# Nanobody design review: BCTnown

Target, BCTnown from Gammaproteobacteria: MSLTKITEAKISALFNETGAFYAFSQKQLNEKKVDGVKYASLGGGLICPLSEAEKVNIGINTIYKNGIQEDIEINGIEGIIKRELFNYECFYTGEIDDCVDALESYEITQEEILAVFLKLRPTVDV

Starting nanobody, numbered sequentially along the chain: QVQLVESGGGLVQAGGSLRLSCAASGFELNSADFHWYRQAPGKEREWVAAINWKDGKTHYADSVKGRFTISRDNAKNTVYLQMNSLKPEDTAVYYCNVKIRLYLGPYESYWGQGTQVTVSS

Predicted complex (target, then binder):
């Protein structure tokens, strides 16, 4: 179970309520924007009507914060670290930076991630 | 939406070469790590190569090391996989993959539709 799966229904509902959407190019933005509506960019490609920016920001922050807590309860800290080490192919590259960045919001330290990486590395078939 | 389109696959005799392209749209190449994977019929998807967005450092699976080269051209927003000394065992559908961080959220994985590489003996 991933953070995406834990949170996707609530994120979808928030987006439907507010008109928020992701756009990663000008073409995508033009396809999704509604004429006469002013938009804000919140970062990471997230776009929403300017009038809804506060609601979207608070809602996303709450949804992911609660989702992270649920992920920890379901999977445990080591389980999450292992999941993300494989997700970013850290055992193939020998680099954990993406995993460290992804798990910052979990308050999981680089030291904790490195410890699990080094523990598991001899057992992973690369 | 992030889109990845692979091309350059085809039929080639063993010992030959192919160059795969992954044309990216909807994001900057210098902001995301790229990976090549492959999947032969009836087998699990296998990691092949990666290029790091920060320093351009490359990594390869042992099975392709010395034969395959991953590279990028930021001006063309395209990642390449040069495949030399091809073997029948390299026969697979080849996929490019990128992971992009959502706002305050997880990284999401984006995949191309794949390009078929067939190496005949």
């Amino acid at each position: 179970m991933s953070l995406t799966k834990i949170t996707e229904a609530k994120i979808s509902a928030l987006f439907n309520e507010t008109g928020a959407f992701y756009a990663f190019s000008q073409k995508q933005l033009n396809e999704k924007k509604v004429d006469g509506v002013k938009y804000a960019s919140l970062g990471g490609g997230l776009i929403c009507p300017l009038s809804e920016a506060e609601k979207v920001n608070i809602g996303i922050n709450t949804i992911y914060k609660n989702g992270i807590q649920e992920d920890i309860e379901i999977n445990g800290i080591e389980g999450i670290i292992k999941r993300e080490l494989f997700n970013y192919e850290c055992f193939y590259t020998g680099e954990i930076d993406d995993c460290v960045d992804a798990l910052e919001s979990y308050e999981i330290t680089q030291e904790e991630i490195l410890a699990v990486f080094l523990k598991l590395r001899p057992t992973v078939d690369v | 939406q992030v889109q990845l389109v692979e091309s350059g696959g085809g039929l080639v005799q063993a010992g030959g070469s192919l160059r795969l392209s992954c044309a990216a749209s909807g994001f900057e190449l210098n902001s995301a790590d790229f990976h090549w994977y492959r999947q032969a019929p009836g087998k699990e998807r296998e990691w092949v190569a990666a290029i790091n967005w920060k320093d351009g450092k490359t990594h390869y699976a042992d099975s392709v090391k010395g034969r395959f080269t991953i590279s990028r051209d930021n001006a063309k927003n395209t990642v390449y996989l040069q495949m030399n000394s091809l073997k029948p065992e390299d026969t697979a559908v080849y996929y490019c993959n990128v992971k992009i961080r959502l706002y305050l959220g997880p990284y999401e994985s984006y995949w191309g539709q794949g390009t078929q590489v067939t190496v005949s003996s």

All structures and outcomes here are computed predictions about the binding interface, not measurements.

## 1. D33Y+D55K+I100V

After D33Y+D55K+I100V, the binder is predicted to gain affinity over the starting design. In CDR1, Asp33 sits close to the like charge of target Asp98, whereas Tyr33 packs against target Tyr88 and Asp98 and hydrogen-bonds to Asp101. In CDR2, Lys55 replaces an unengaged aspartate and forms a salt bridge with target Asp101. In CDR3, Val100 gives up a marginal touch on target Phe24.

Removing negative charge near this acidic patch plausibly helps, though no single change is isolated. This candidate becomes the parent.

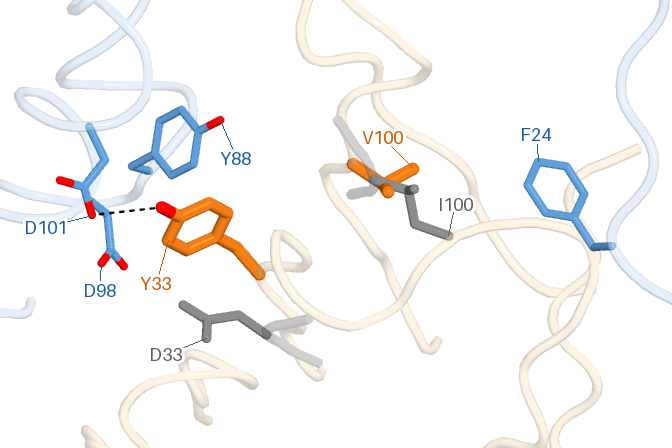
D33Y+I100V beside target Phe24, Tyr88, Asp98 and Asp101, with old side chains gray, new ones orange and target residues blue. In every panel, a dashed line is a polar contact in that particular model; the text counts only contacts that most of the models share.

## 2. K57Y+K99H+L102F+P106L

With K57Y+K99H+L102F+P106L, affinity is expected to fall sharply. In the parent, CDR2 Lys57 pairs with target Glu95, and CDR3 Lys99 hydrogen-bonds to the backbone of target Asn87. Binder Leu102 rests on target Tyr22 and Phe24, and binder Pro106 on target Leu3, Thr4 and Tyr64. Losing both lysines may weaken charge complementarity, but no reliable pose emerges to confirm it.

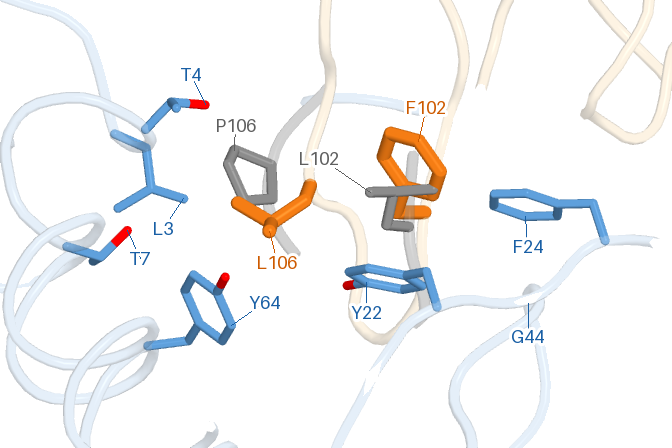
P106L+L102F near target Leu3, Thr4, Tyr22, Phe24 and Tyr64.

## 3. Y33W+Y103M+Y107R

If Y33W+Y103M+Y107R is made, the binder is predicted to bind far worse. The parent's CDR3 Tyr103 lies against target Leu42, Gly43, Leu46 and Ile60 and hydrogen-bonds to Asn57. Methionine is hydrophobic but has neither ring nor hydroxyl. The candidate also replaces the tyrosines that contact target Asp101 and Ala102. It cannot be placed with confidence, so the cause stays open.

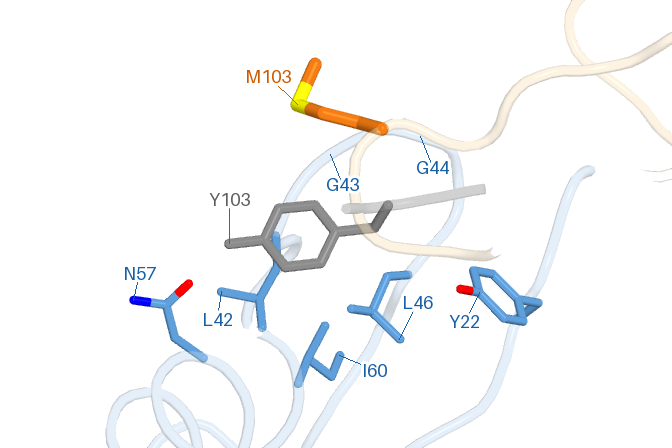
Y103M among target Tyr22, Leu42, Leu46, Asn57 and Ile60.

## 4. N52Y+K55H+K99M+L102W

The affinity prediction for N52Y+K55H+K99M+L102W is a steep decline from the parent. CDR2 loses both the Asn52 hydrogen bond to target Asp98 and the Lys55 bridge to target Asp101. Binder Met99 still packs against target Asn87 and Tyr88 but cannot donate lysine's hydrogen bond, while Trp102 keeps leucine's partners. Since the packing survives, the missing polar contacts are the likelier cause.

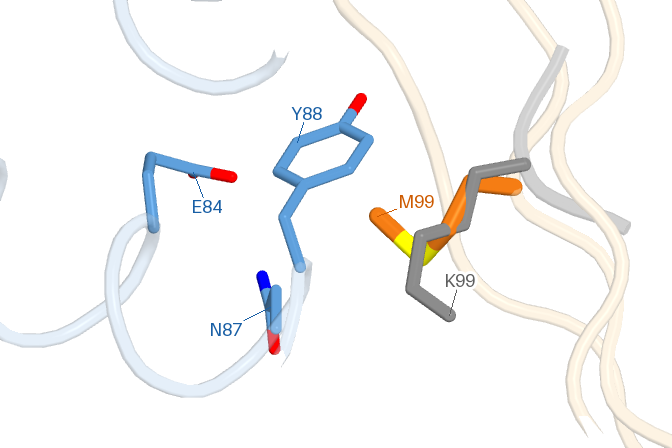
K99M beside target Glu84, Asn87 and Tyr88.

## 5. H35A+L104F+P106F+Y107W

With the parent as the baseline, H35A+L104F+P106F+Y107W greatly lowers predicted affinity. Alanine removes the CDR1 histidine ring that rests on target Tyr88 and Glu89. The other changes enlarge CDR3 residues that meet target Ile60, the Leu3 and Tyr64 patch, and Ala102, respectively. A gap in one place and crowding in another are possible, but there is no dependable pose to inspect.

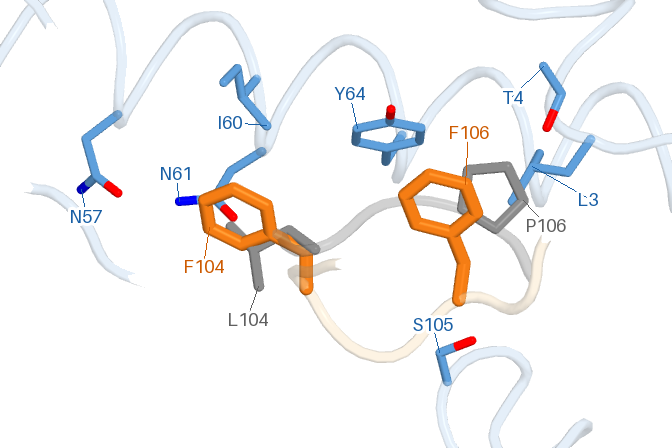
P106F+L104F near target Leu3, Thr4, Ile60, Asn61 and Tyr64.

## 6. N52L+R101Y+Y103W

After N52L+R101Y+Y103W, the binder shows a large computed loss in affinity. Leu52 cannot reproduce the hydrogen bond to target Asp98, and Trp103 brings a larger ring, without a hydroxyl, to the site by target Asn57. The parent's CDR3 Arg101 only grazes target Ser105. The binding mode is unresolved, leaving the new contacts unknown.

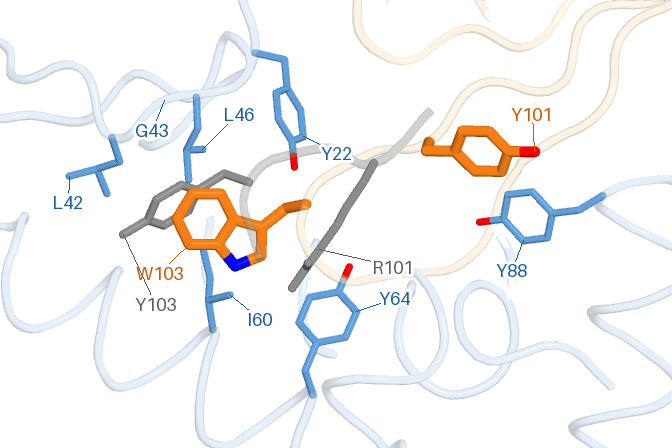
Y103W+R101Y with target Tyr22, Leu46, Ile60, Tyr64 and Tyr88.

## 7. K57Y+G105N+Y107V

With K57Y+G105N+Y107V, modelled affinity drops steeply. Binder Tyr57 trades the salt bridge with target Glu95 for packing. In CDR3, Asn105 hydrogen-bonds to target Tyr64, which glycine only brushes, and Val107 meets target Asn87 and Tyr88 instead of Ala102. Binder Tyr33 meanwhile leaves target Tyr88 and Asp101 for Glu95. These disturbances may outweigh the gains, which include a bridge from Lys55 to target Asp97.

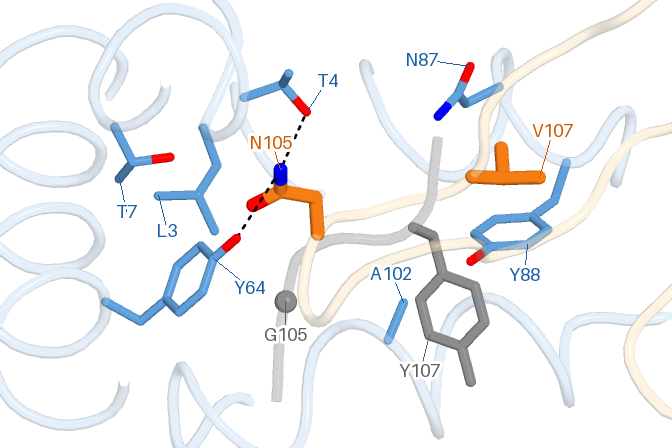
Y107V+G105N near target Tyr64, Asn87, Tyr88 and Ala102.

## 8. G26V+E28T+L104W+Y107V

If G26V+E28T+L104W+Y107V is made, the binder is expected to bind worse. In CDR1, Val26 only skims the target and Thr28 loses glutamate's contact with target Gly44. Binder Trp104 reaches target Asn61 as well as Ile60. Val107 again lies on target Tyr88, and binder Tyr33 again loses that residue and target Asp101, a rearrangement that may cost more than the added packing returns.

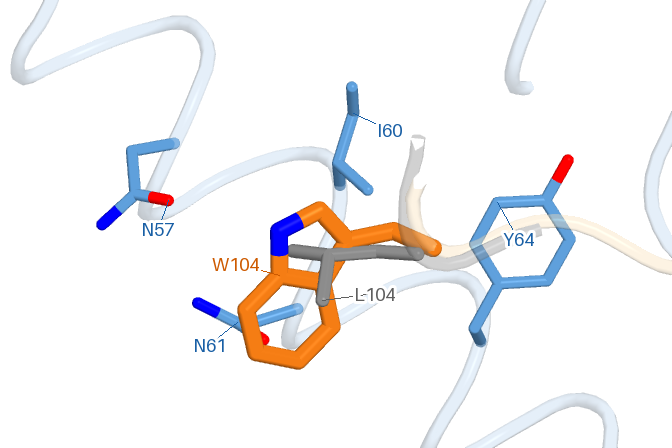
L104W beside target Asn57, Ile60, Asn61 and Tyr64.

## 9. Y33D+K55D+V100I+P106T

For Y33D+K55D+V100I+P106T, the prediction is a large decline in affinity from the parent. This is the starting sequence plus P106T. Binder Asp33 once more faces target Asp98, Asp55 forms no salt bridge, and Ile100 packs against target Phe24. Binder Thr106 keeps target Leu3 and Tyr64 but loses Thr4. The pose shifts, and binder Asn52 and Lys99 lose their hydrogen bonds. Restored repulsion and a less rigid CDR3 could both contribute.

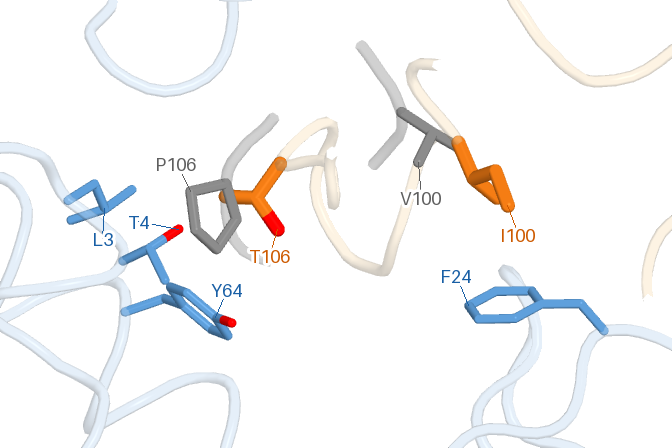
P106T+V100I near target Leu3, Thr4, Phe24 and Tyr64.

## 10. N52L+Y103P+L104H

Relative to the parent, N52L+Y103P+L104H strongly lowers computed affinity. Binder Pro103 touches target Tyr22 and Gly44, abandoning tyrosine's hydrophobic partners and its bond to target Asn57. His104 keeps target Ile60 and adds Tyr64. Binder Leu52 disengages from target Asp98, while binder Tyr33 and Lys55 lose their links to target Asp101. Both the hydrophobic site and the acidic patch thus appear less well served.

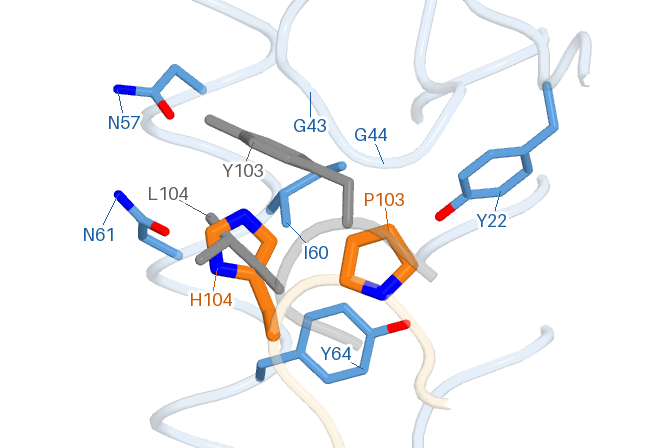
Y103P+L104H among target Tyr22, Gly44, Asn57, Ile60 and Tyr64.

## 11. F27Y+Y33N+Y103F+P106S

After F27Y+Y33N+Y103F+P106S, a large loss in affinity is predicted. Binder Phe103 lacks the hydroxyl for target Asn57 and retains only target Ile60. Binder Asn33 and Ser106 exchange their predecessors' packing for hydrogen bonds to target Asp98 and Thr4, respectively, while Tyr27 stays peripheral. Small polar residues seem poor substitutes for these rings, though their effect cannot be separated from that of Y103F.

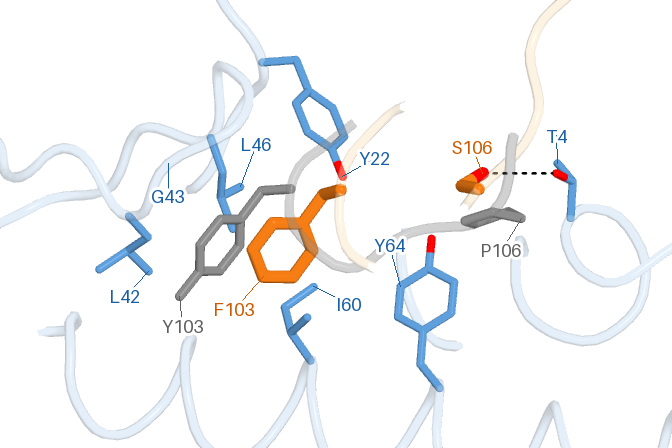
Y103F+P106S near target Thr4, Leu42, Leu46, Ile60 and Tyr64.

## 12. N52T+K99R+Y103E+G105D

With N52T+K99R+Y103E+G105D, affinity is expected to decrease greatly. Binder Glu103 would put a charge against target Leu46 and Ile60, and Asp105 adds another in place of a flexible glycine. Thr52 and Arg99 reshape the binder's hydrogen-bond donors to target Asp98 and Asn87. Burying an acid is a plausible penalty, but no trustworthy pose is available to show it.

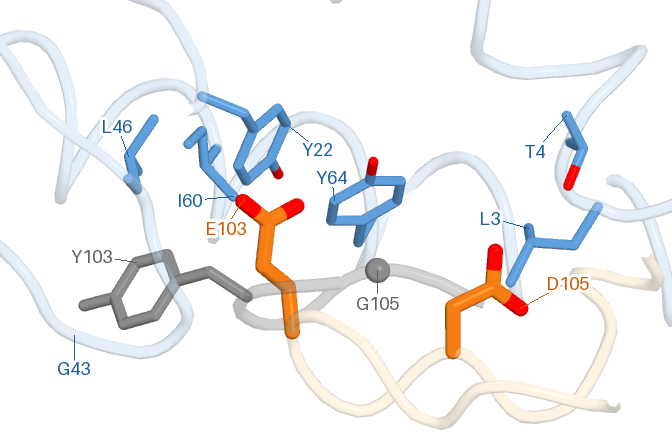
Y103E+G105D laid onto the parent's pose, near target Tyr22, Leu46, Ile60 and Tyr64.

## 13. N52R+Y103P+Y107W+E108S

If N52R+Y103P+Y107W+E108S is made, predicted binding is much weaker. Several contacts look attractive: Arg52 bridges to target Asp98, Trp107 bonds to the backbone of target Asp101, and CDR3 Ser108 preserves a hydrogen bond to target Thr4. However, binder Pro103 loses target Leu42, Asn57 and Ile60, and binder His35, Trp47 and Lys55 also give up contacts. The additions apparently fail to compensate.

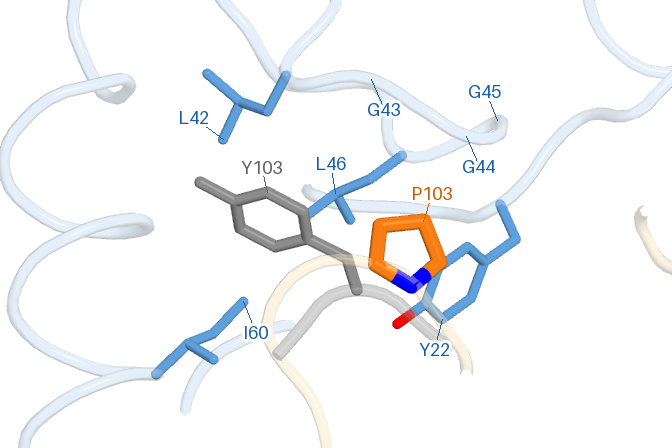
Y103P among target Tyr22, Leu42, Gly43, Gly44, Leu46 and Ile60.

## 14. Y33R+N52S+K99L+Y107A

The computed result for Y33R+N52S+K99L+Y107A is a decline in affinity. Binder Arg33 replaces tyrosine's contacts with salt bridges to target Glu95 and Asp98, but Ser52 disengages and Lys55 loses its own bridge. Binder Leu99 keeps lysine's packing without the bond to target Asn87, and Ala107 meets target Tyr88 instead of Ala102. Matching charge at position 33 seems insufficient to cover these losses.

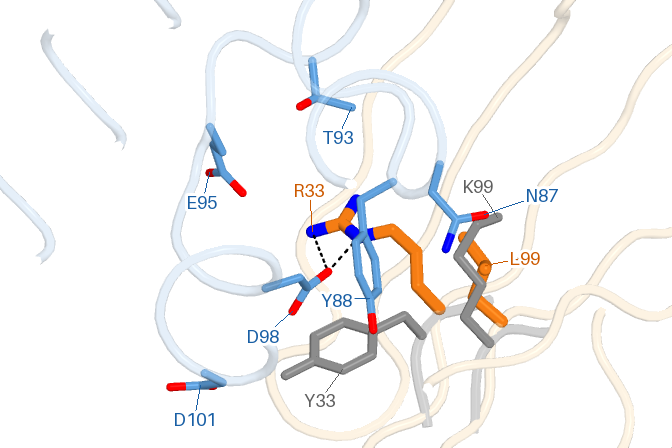
Y33R+K99L beside target Asn87, Tyr88, Glu95, Asp98 and Asp101.

## 15. G26Y+F27Y+H59Y+Y107L

Compared with the parent, G26Y+F27Y+H59Y+Y107L keeps predicted affinity near baseline. Binder Tyr26 and Tyr27 turn glancing contacts with target Phe24 into packing. CDR2 Tyr59 keeps target Thr93 and Glu95 and adds a hydrogen bond to the latter, while Leu107 moves to target Asn87 and Tyr88. The pose shifts, and binder Tyr33 and framework Tyr37 lose contacts. Gains and losses appear to cancel, and the parent is retained.

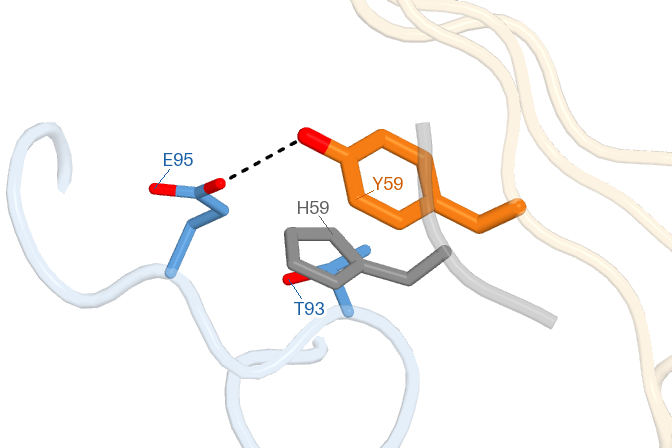
H59Y beside target Thr93 and Glu95.

## 16. F27Q+E28G+R101K+L104N

After F27Q+E28G+R101K+L104N, the binder is predicted to gain affinity over the parent. Binder Gly26 and Gln27 now form backbone-to-backbone hydrogen bonds with target Phe24. Gly28 gives up the contact with target Gly44, but its flexibility may let CDR1 settle. Binder Asn104 swaps packing on target Ile60 for a hydrogen bond to Asn61, and Lys101 has no lasting partner.

Binder Val2 and the Tyr103 backbone regain contacts with target Phe24 and Tyr22, respectively, although Lys55 loses its bridge and Pro106 leaves target Thr4. The new hydrogen bonds may explain the gain, but credit belongs to the set, which is carried forward as the new parent.

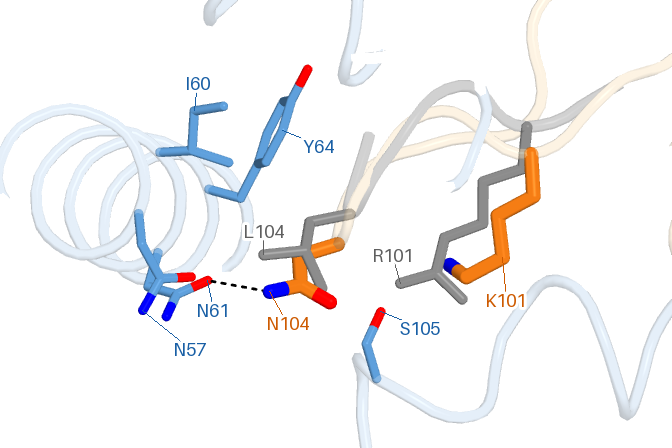
L104N+R101K near target Asn57, Ile60, Asn61, Tyr64 and Ser105.

## 17. Y33E+P106M+Y107K

With Y33E+P106M+Y107K, affinity is expected to fall far below the new parent's. Binder Glu33 would return an acid to the vicinity of target Asp98 and Asp101. Met106 removes the rigid ring on target Leu3 and Tyr64, and Lys107 the aromatic ring on target Ala102. Repulsion and lost packing are only inferences, since no convincing complex is obtained.

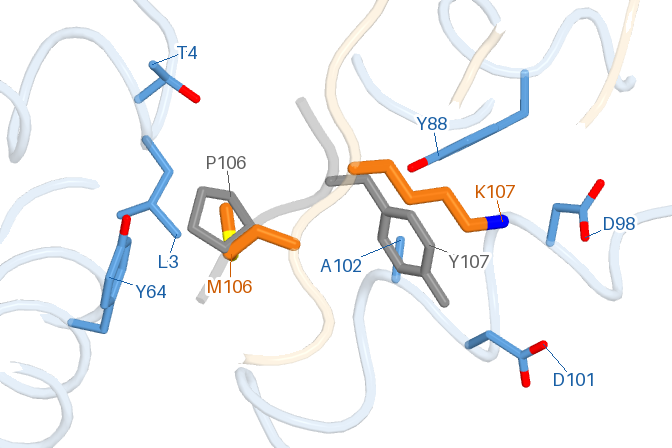
P106M+Y107K near target Leu3, Tyr64, Tyr88, Asp101 and Ala102.

## The final design and what the target wants

Candidate 16 is the best overall, carrying F27Q+E28G+D33Y+D55K+I100V+R101K+L104N. It is predicted to bind better than the starting design, and its modelled interface is moderately confident.

Final sequence: QVQLVESGGGLVQAGGSLRLSCAASGQGLNSAYFHWYRQAPGKEREWVAAINWKKGKTHYADSVKGRFTISRDNAKNTVYLQMNSLKPEDTAVYYCNVKVKLYNGPYESYWGQGTQVTVSS

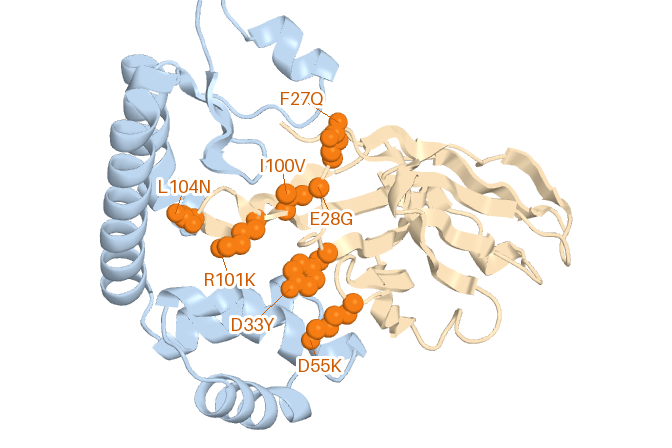
The final complex, with the target pale blue, the binder pale orange and side chains that differ from the start as orange spheres.

The predictions favor hydrogen-bond donors and some positive charge facing target Glu95, Asp98 and Asp101, supplied by binder Tyr33, Asn52 and Lys57. The Lys55 bridge appears dispensable. Nearby, binder His35, Tyr37, Trp47 and His59 cover the target from Tyr88 to Glu95, and Lys99 combines packing with a bond to the backbone of target Asn87.

In CDR3, they favor Tyr103, with a ring for the target's hydrophobic site and a hydroxyl for its Asn57, and Pro106 against target Leu3 and Tyr64. Every candidate replacing either is predicted to bind far worse, although always with other changes present. The more adaptable binder positions appear to be 26 to 28, where backbone pairing with target Phe24 is available, and 104, where a small amide reaches target Asn61.

The predictions argue against acids at binder positions 33 and 103, against giving up the hydrogen bonds at 52 and 99, and against adding aromatic bulk across CDR3. These preferences all come from combined changes, so each remains to be tested alone.